The starting design was a 70-residue minibinder that laid two helices against a TlpA disulfide reductase family protein from Rhodanobacter.

Target sequence: MLAAAVGGYVQHRLQNVTAAPDDSVMASSVIGQPLPALSLPDLDGKLHRLSDYRGHRVLINFWASWCLPCLQEMPALVKVQQNFGDHGPIVVGIAMDEPVHVRAFLAVHPVNYPILVGKRDAPSTSLILGNRRQNLPYSVLVGDDGRILATHEGAMTLEQMASWLSP

Starting binder: SVDEFLAIFLVFLPIKRRELRDVLRNDPGSAKGKADIRMLRKEIADIEAGIRQLLPERRRERRANGLPPD

On the binder's first helix, Phe5, Ile8, Phe9 and Phe12 covered a largely hydrophobic target surface that included Trp66, Leu68, Leu71, His101 and Phe105. On the second, Glu43, Asp46 and Ile47 gathered around the target's loop residue Trp66, while Gln53 and Leu54 met its Leu68. Glu43 also formed a salt bridge with the target's Arg120.

All structures and outcomes here were computed from models of the interface rather than measured. Each mutant was made from, and compared with, the best design so far, called the template.

## Mutant 1

E19D+M39R gave what was likely a better binder than the starting design. Position 19, on the first helix, had no lasting contact before or after. Met39, on the second, had rested against the target's Arg120; arginine brought a like charge there, and the binder's Glu43 lost its salt bridge. These contacts did not explain the gain. The mutant became the template.

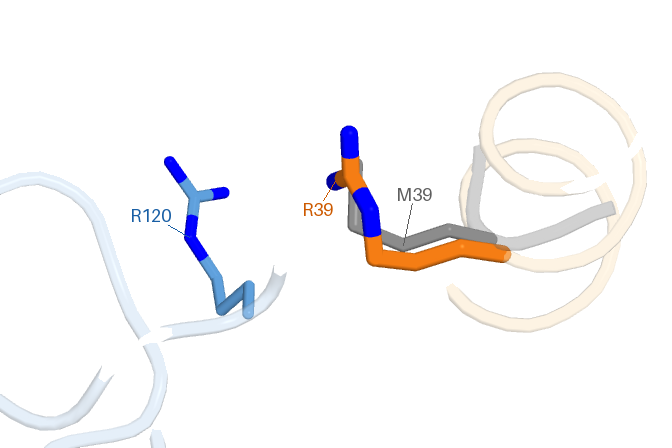
M39R beside the target's Arg120, with the old side chain gray, the new one orange and target residues blue. These views use one predicted model apiece and draw its polar contacts as dashes; a bond that most other predictions lack is treated as absent in the text.

## Mutant 2

The S1E+I15V+D46L+I47P mutant was predicted to bind far less strongly than the template. The binder's Leu46 and Pro47 still touched the target's Trp66, Glu43 regained its salt bridge, and Glu1 and Val15 made no sustained contact. Proline lacks the backbone hydrogen-bond donor that a helix needs, so Pro47 may have disturbed the second helix.

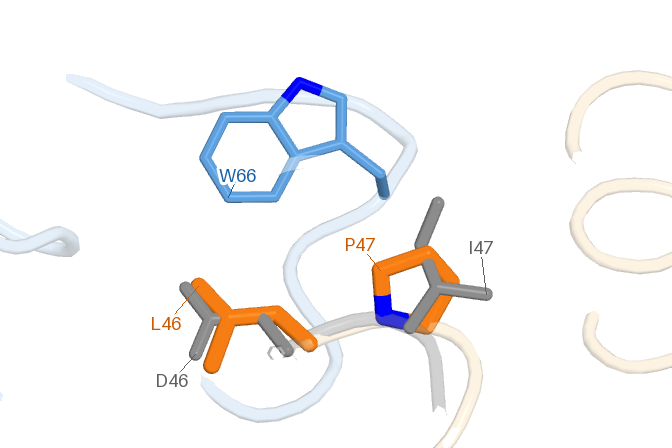
D46L and I47P at the target's Trp66.

## Mutant 3

With E4Q+F9L+F12L+R39M, predicted association was favored over the template. On the first helix, Gln4 lay against the target's His109 without glutamate's hydrogen bond. Leu9 kept Trp66 but gave up the target's Leu68 and Leu71, while Leu12 added Trp66 to its contacts with Ser65 and His101. Met39 again leaned on the target's Arg120. Relief of charge repulsion or a better fit of the smaller leucines may have helped. All four changes were carried forward.

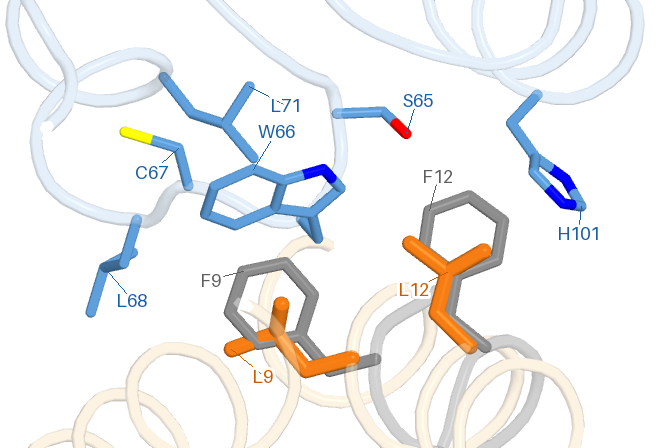
F9L and F12L among the target's Ser65, Trp66, Leu68, Leu71 and His101.

## Mutant 4

K16Y+A35D likely made a poorer binder than the template. Lys16, on the first helix, had sat near the target's like-charged Arg120. Tyrosine instead lay against Trp66 and His101 and hydrogen-bonded to Ser65, Asp97 and His101, while the binder's Asp35 stayed out of contact. However, the binder's Leu9 and Leu12 lost Trp66, and Phe5 lost Leu68. The new hydrogen bonds may not have repaid the cost of shedding water.

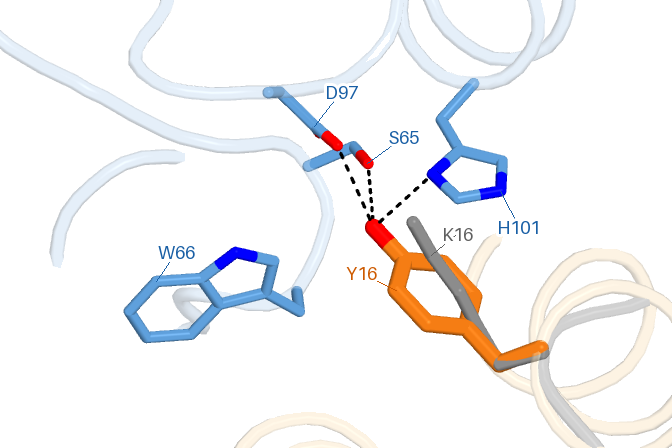
K16Y with the target's Ser65, Trp66, Asp97 and His101, the old binder overlaid on the new pose.

## Mutant 5

Predicted binding of F5L+K16N+D46M+Q53V was far weaker than the template's, and the mutant could not be placed reliably. The binder's Phe5 had spanned the target's Leu68, Leu71 and Gln72, and Gln53 had met Leu68. Smaller side chains might have covered this patch poorly, though the other changes could also have been responsible.

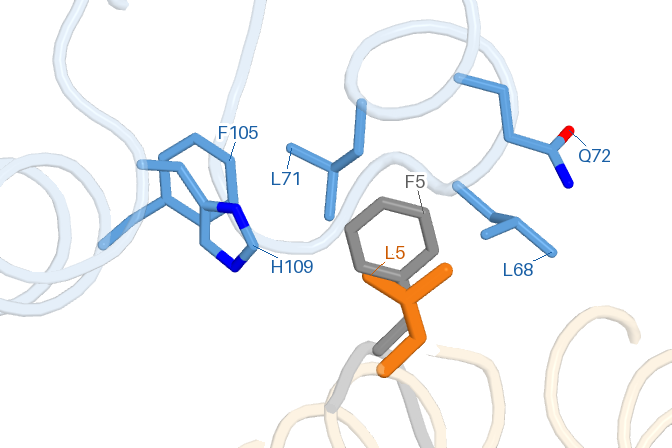
F5L near the target's Leu68, Leu71 and Gln72, superposed on the template's pose.

## Mutant 6

For L9M+K16L+E43R+Q53M, modelled association was strongly disfavored relative to the template, with no trustworthy binding position. The binder's Leu9 and Glu43 had both touched the target's Trp66. Arginine at 43 would face the target's Arg120 with a like charge in place of a salt bridge, one plausible cause.

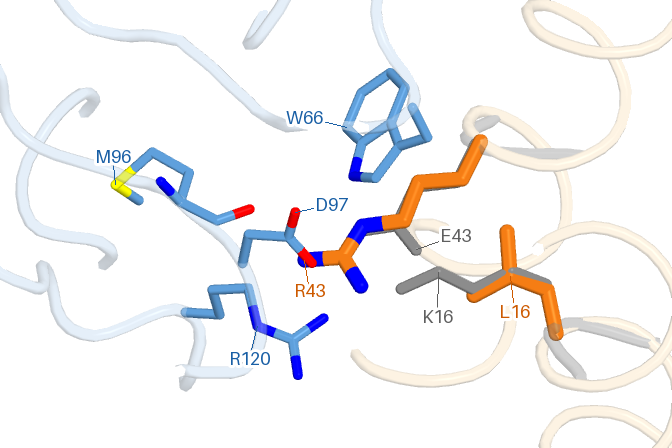
E43R and K16L near the target's Trp66 and Arg120, superposed on the template's pose.

## Mutant 7

K32R+Q53L was likely a far poorer binder than the template, and its placement was uncertain. On the second helix, Lys32 had paired with the target's Asp121 and Gln53 had touched its Leu68. Arginine preserves the charge and leucine should suit a leucine neighbor, so the earlier contacts offered no clear explanation.

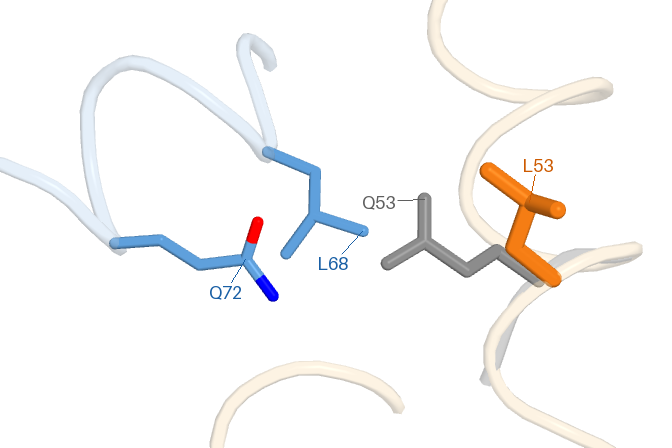
Q53L near the target's Leu68 and Gln72, superposed on the template's pose.

## Mutant 8

The L12I+D36T+M39L+K42E mutant was expected to bind far less strongly than the template, and no dependable complex emerged. The binder's Leu12 had fitted among the target's Ser65, Trp66 and His101, where isoleucine, branching nearer the backbone, might fit awkwardly. The binder also gave up Met39, which lay against Arg120, and Lys42, which hydrogen-bonded to the target's Asn135.

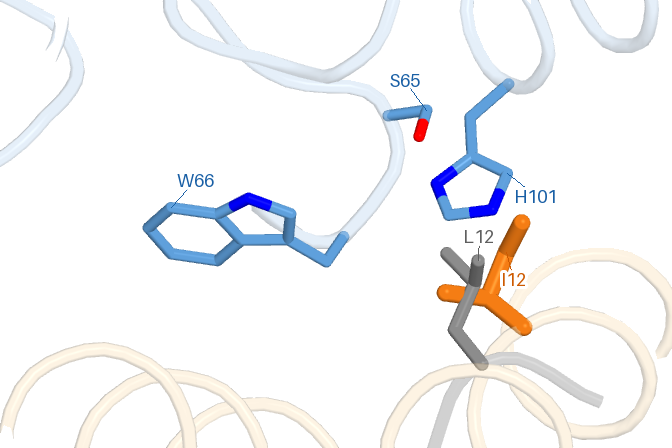
L12I among the target's Ser65, Trp66 and His101.

## Mutant 9

D46T+I47E left predicted association heavily disfavored relative to the template, without a settled orientation. Both original residues had flanked the target's Trp66 from the second helix. Glutamate would put a charge where isoleucine had offered the indole ring a nonpolar surface, and threonine is a poor helix former; either may have hurt.

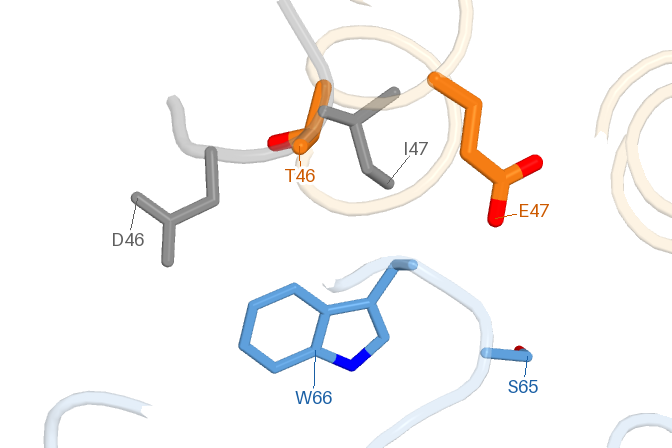
I47E and D46T beside the target's Ser65 and Trp66.

## Mutant 10

F5Y+E43D+D46T+L54M likely produced a much poorer binder than the template, one that could not be positioned with confidence. The binder's Phe5 and Leu54 had shared the target's Leu68, and Glu43 and Asp46 its Trp66. A hydroxyl on the nonpolar patch or a shorter reach toward Arg120 could have been costly.

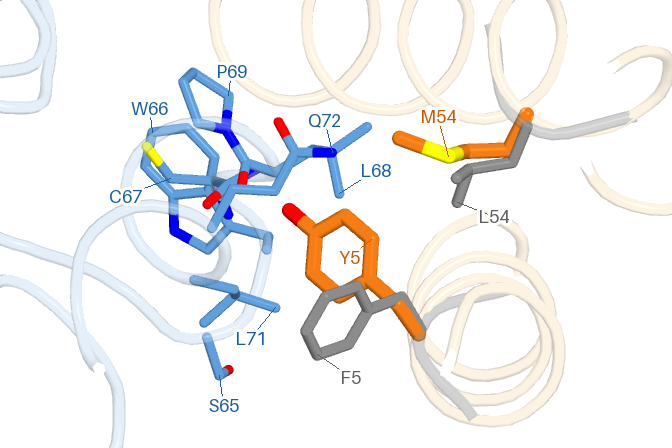
F5Y and L54M near the target's Leu68, Leu71 and Gln72, superposed on the template's pose.

## Mutant 11

L12K+K16L+Q53E was computed to bind much more weakly than the template, and its arrangement on the target was unresolved. Although Leu16 removed a positive charge near the target's Arg120, the binder's Lys12 and Glu53 put charges where neutral residues had met Trp66 and Leu68. Burying those charges would probably be unfavorable.

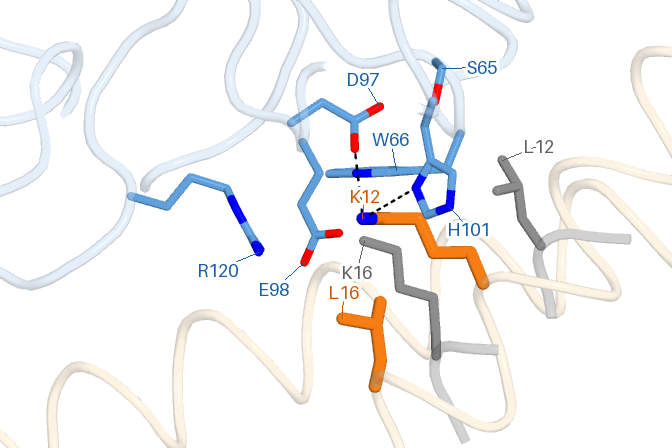
L12K and K16L near the target's Ser65, Trp66, His101 and Arg120.

## Mutant 12

For E43Q+A64S, predicted association was on par with the template, which was retained. The binder's Gln43 stayed against the target's Trp66 but could form no salt bridge with Arg120, and position 64 remained off the interface. The binder's Lys16 and Met39 also parted from Arg120. The bridge appeared dispensable here, perhaps because a repulsion disappeared with it.

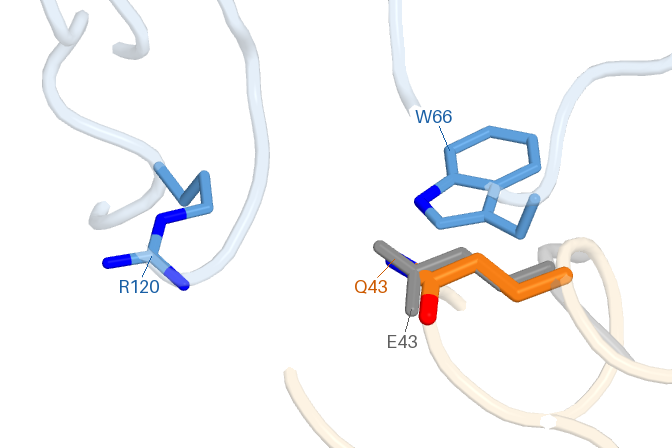
E43Q with the target's Trp66 and Arg120.

## Mutant 13

Q4T+I47K+L54F was likely far poorer than the template as a binder, and yielded no credible docking. The original residues had touched the target's His109, Trp66 and Leu68, respectively. Lysine beside the indole may have been a poor substitute for isoleucine, or the bulkier Phe54 may have crowded the target.

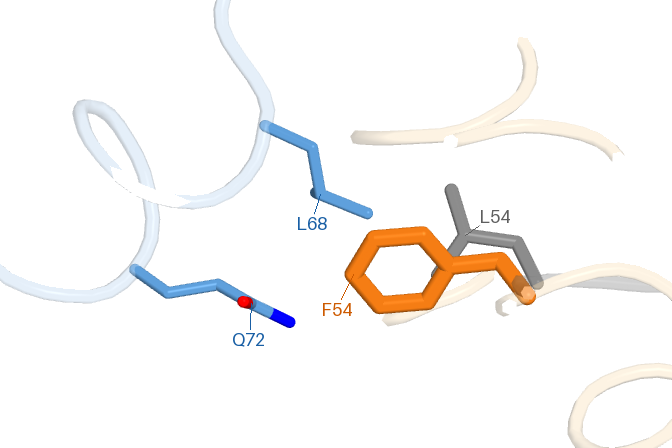
L54F near the target's Leu68 and Gln72, superposed on the template's pose.

## Mutant 14

The L12F+K32R+D36R+A49R mutant was predicted to bind about as strongly as the template, and was not adopted. The binder's Phe12 met the same target residues as leucine had: Ser65, Trp66 and His101. None of the new arginines on the second helix held a contact, so both the salt bridge from position 32 and the repulsion from position 36 with the target's Asp121 vanished, possibly cancelling out.

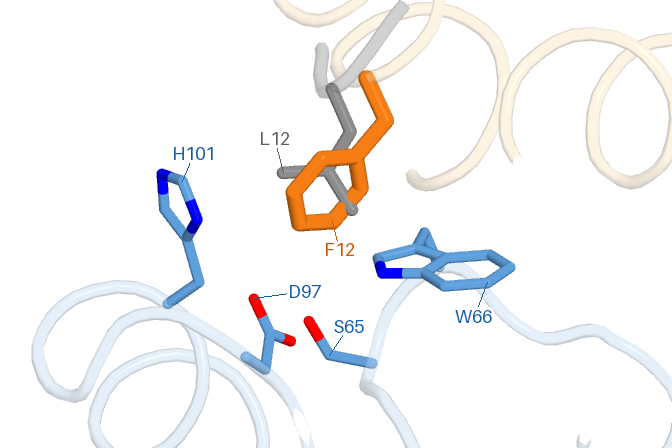
L12F among the target's Ser65, Trp66, Asp97 and His101.

## Mutant 15

With K16F+L55R+P56A, modelled association was favored over the template. The binder's Phe16 replaced a charge near the target's Arg120 with a ring against Trp66 and His101. Hydrogen bonds formed from the binder's Asp19 to His101 and from Glu43 to Trp66, and Ile8 reached the target's His109.

The binder's Phe5, Leu9 and Leu12 lost the same contacts as with Tyr16, so those losses alone probably did not explain that earlier result. Phenylalanine had no hydroxyl to bury, but the accompanying changes also differed. Arg55 and Ala56 lay off the interface, though removing proline may have steadied the second helix. This mutant became the template.

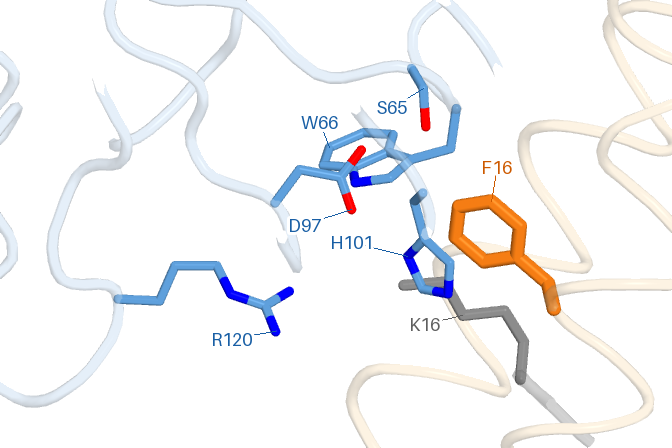
K16F with the target's Trp66, Asp97, His101 and Arg120.

## Mutant 16

Q4E+F5P+L12N+F16K likely made a far poorer binder than the template. The binder shifted, and although Glu4 hydrogen-bonded to the target's His109, Pro5 only grazed Leu68, where phenylalanine had covered Leu71, Gln72 and Pro75. Asn12 traded the target's Ser65, Ala104 and Phe105 for Trp66, and Lys16 again approached Arg120. The first helix had probably lost too much nonpolar surface.

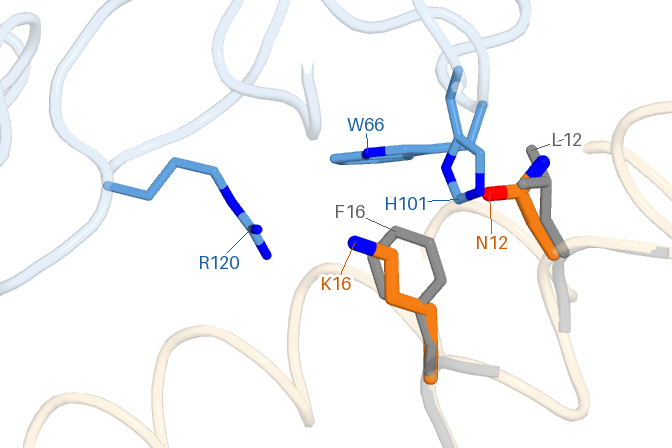
F16K and L12N near the target's Trp66, His101 and Arg120, the old binder overlaid on the new pose.

## Mutant 17

F16S+E43D was expected to bind far less strongly than the template, and found no well-defined seat. Both changes shortened binder side chains that had touched the target's Trp66. Serine could hardly replace the ring's surface, and aspartate may have fallen short of glutamate's bonds to Trp66 and Arg120.

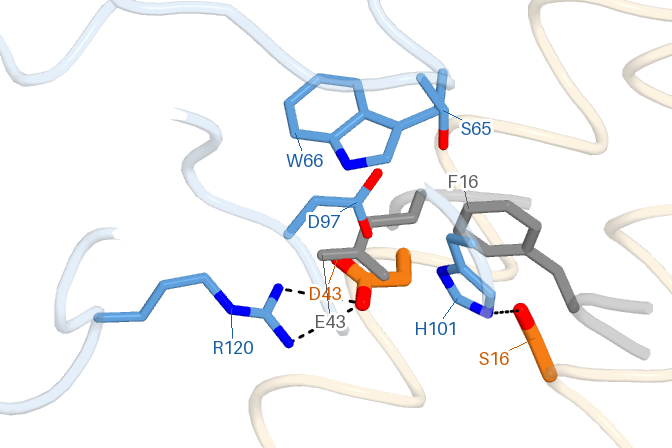
E43D and F16S near the target's Trp66, His101 and Arg120.

## Mutant 18

For F5K+R59E, predicted association was sharply disfavored relative to the template. The binder's Lys5 kept the target's Gln72 but lost Leu71 and Pro75, whereas position 59 had no contact in either form. The loss of hydrophobic cover at position 5 was the likelier cause.

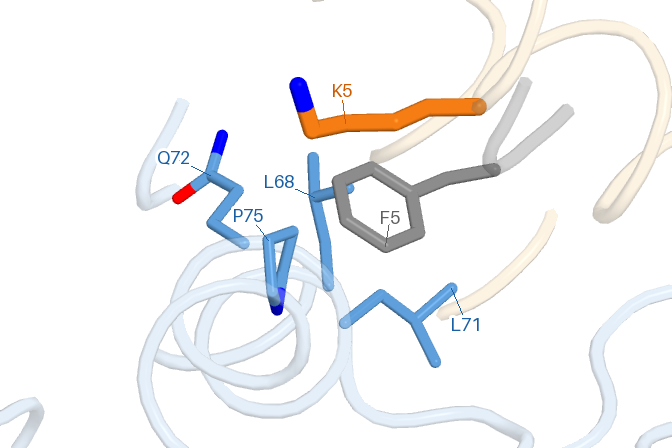
F5K beside the target's Leu68, Leu71, Gln72 and Pro75.

## Mutant 19

L9F+R55L was likely on par with the template, which stayed in place. The binder's Leu9 had only brushed the target, while Phe9 settled against Trp66, Leu68 and Leu71. Leu55, like arginine before it, stayed clear of the target. The added contact brought no evident predicted gain.

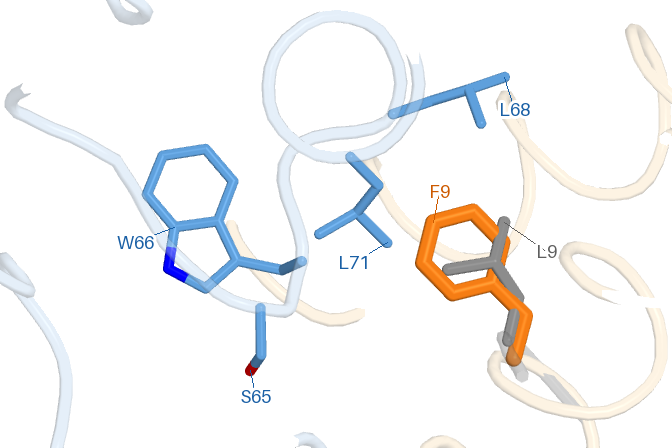
L9F among the target's Ser65, Trp66, Leu68 and Leu71.

## What the predictions favored

The best design was mutant 15, which carried E4Q+F9L+F12L+K16F+E19D+L55R+P56A relative to the start. It was predicted to bind far better than the starting design, with a confidently modelled interface.

Final binder: SVDQFLAILLVLLPIFRRDLRDVLRNDPGSAKGKADIRMLRKEIADIEAGIRQLRAERRRERRANGLPPD

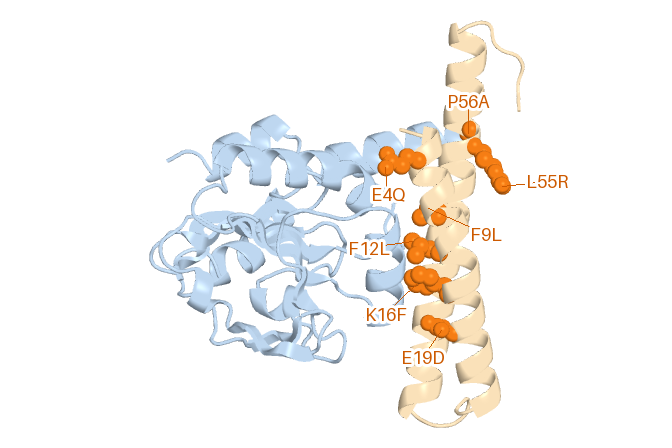
The final complex, with the target pale blue, the binder pale orange and side chains that differ from the start as orange spheres.

Because changes always came in groups, preferences at single positions remained inferences. The predictions favored a nonpolar stripe along the binder's first helix: Phe5 over the target's Leu71, Gln72 and Pro75, Ile8 against Phe105 and His109, leucine or phenylalanine at 9 and 12, and Phe16 against Trp66 and His101. At its edge, the binder's Asp19 hydrogen-bonded to His101.

On the second helix, they favored enclosing the target's Trp66 with a long polar residue at 43 (glutamate, or glutamine where tested), Asp46 and a nonpolar Ile47. The binder's Met39 lay against Arg120 and its Leu54 against Leu68. Gln53 was best left alone, since every mutant that replaced it fared badly.

The predictions argued against charge at binder positions 5, 12 and 47, proline within the contacting helices, short side chains at 16 and 43, and arginine at 43. Overall, they favored nonpolar cover around the target's Trp66 and the neighboring helices, and did not consistently reward extra hydrogen bonds or salt bridges.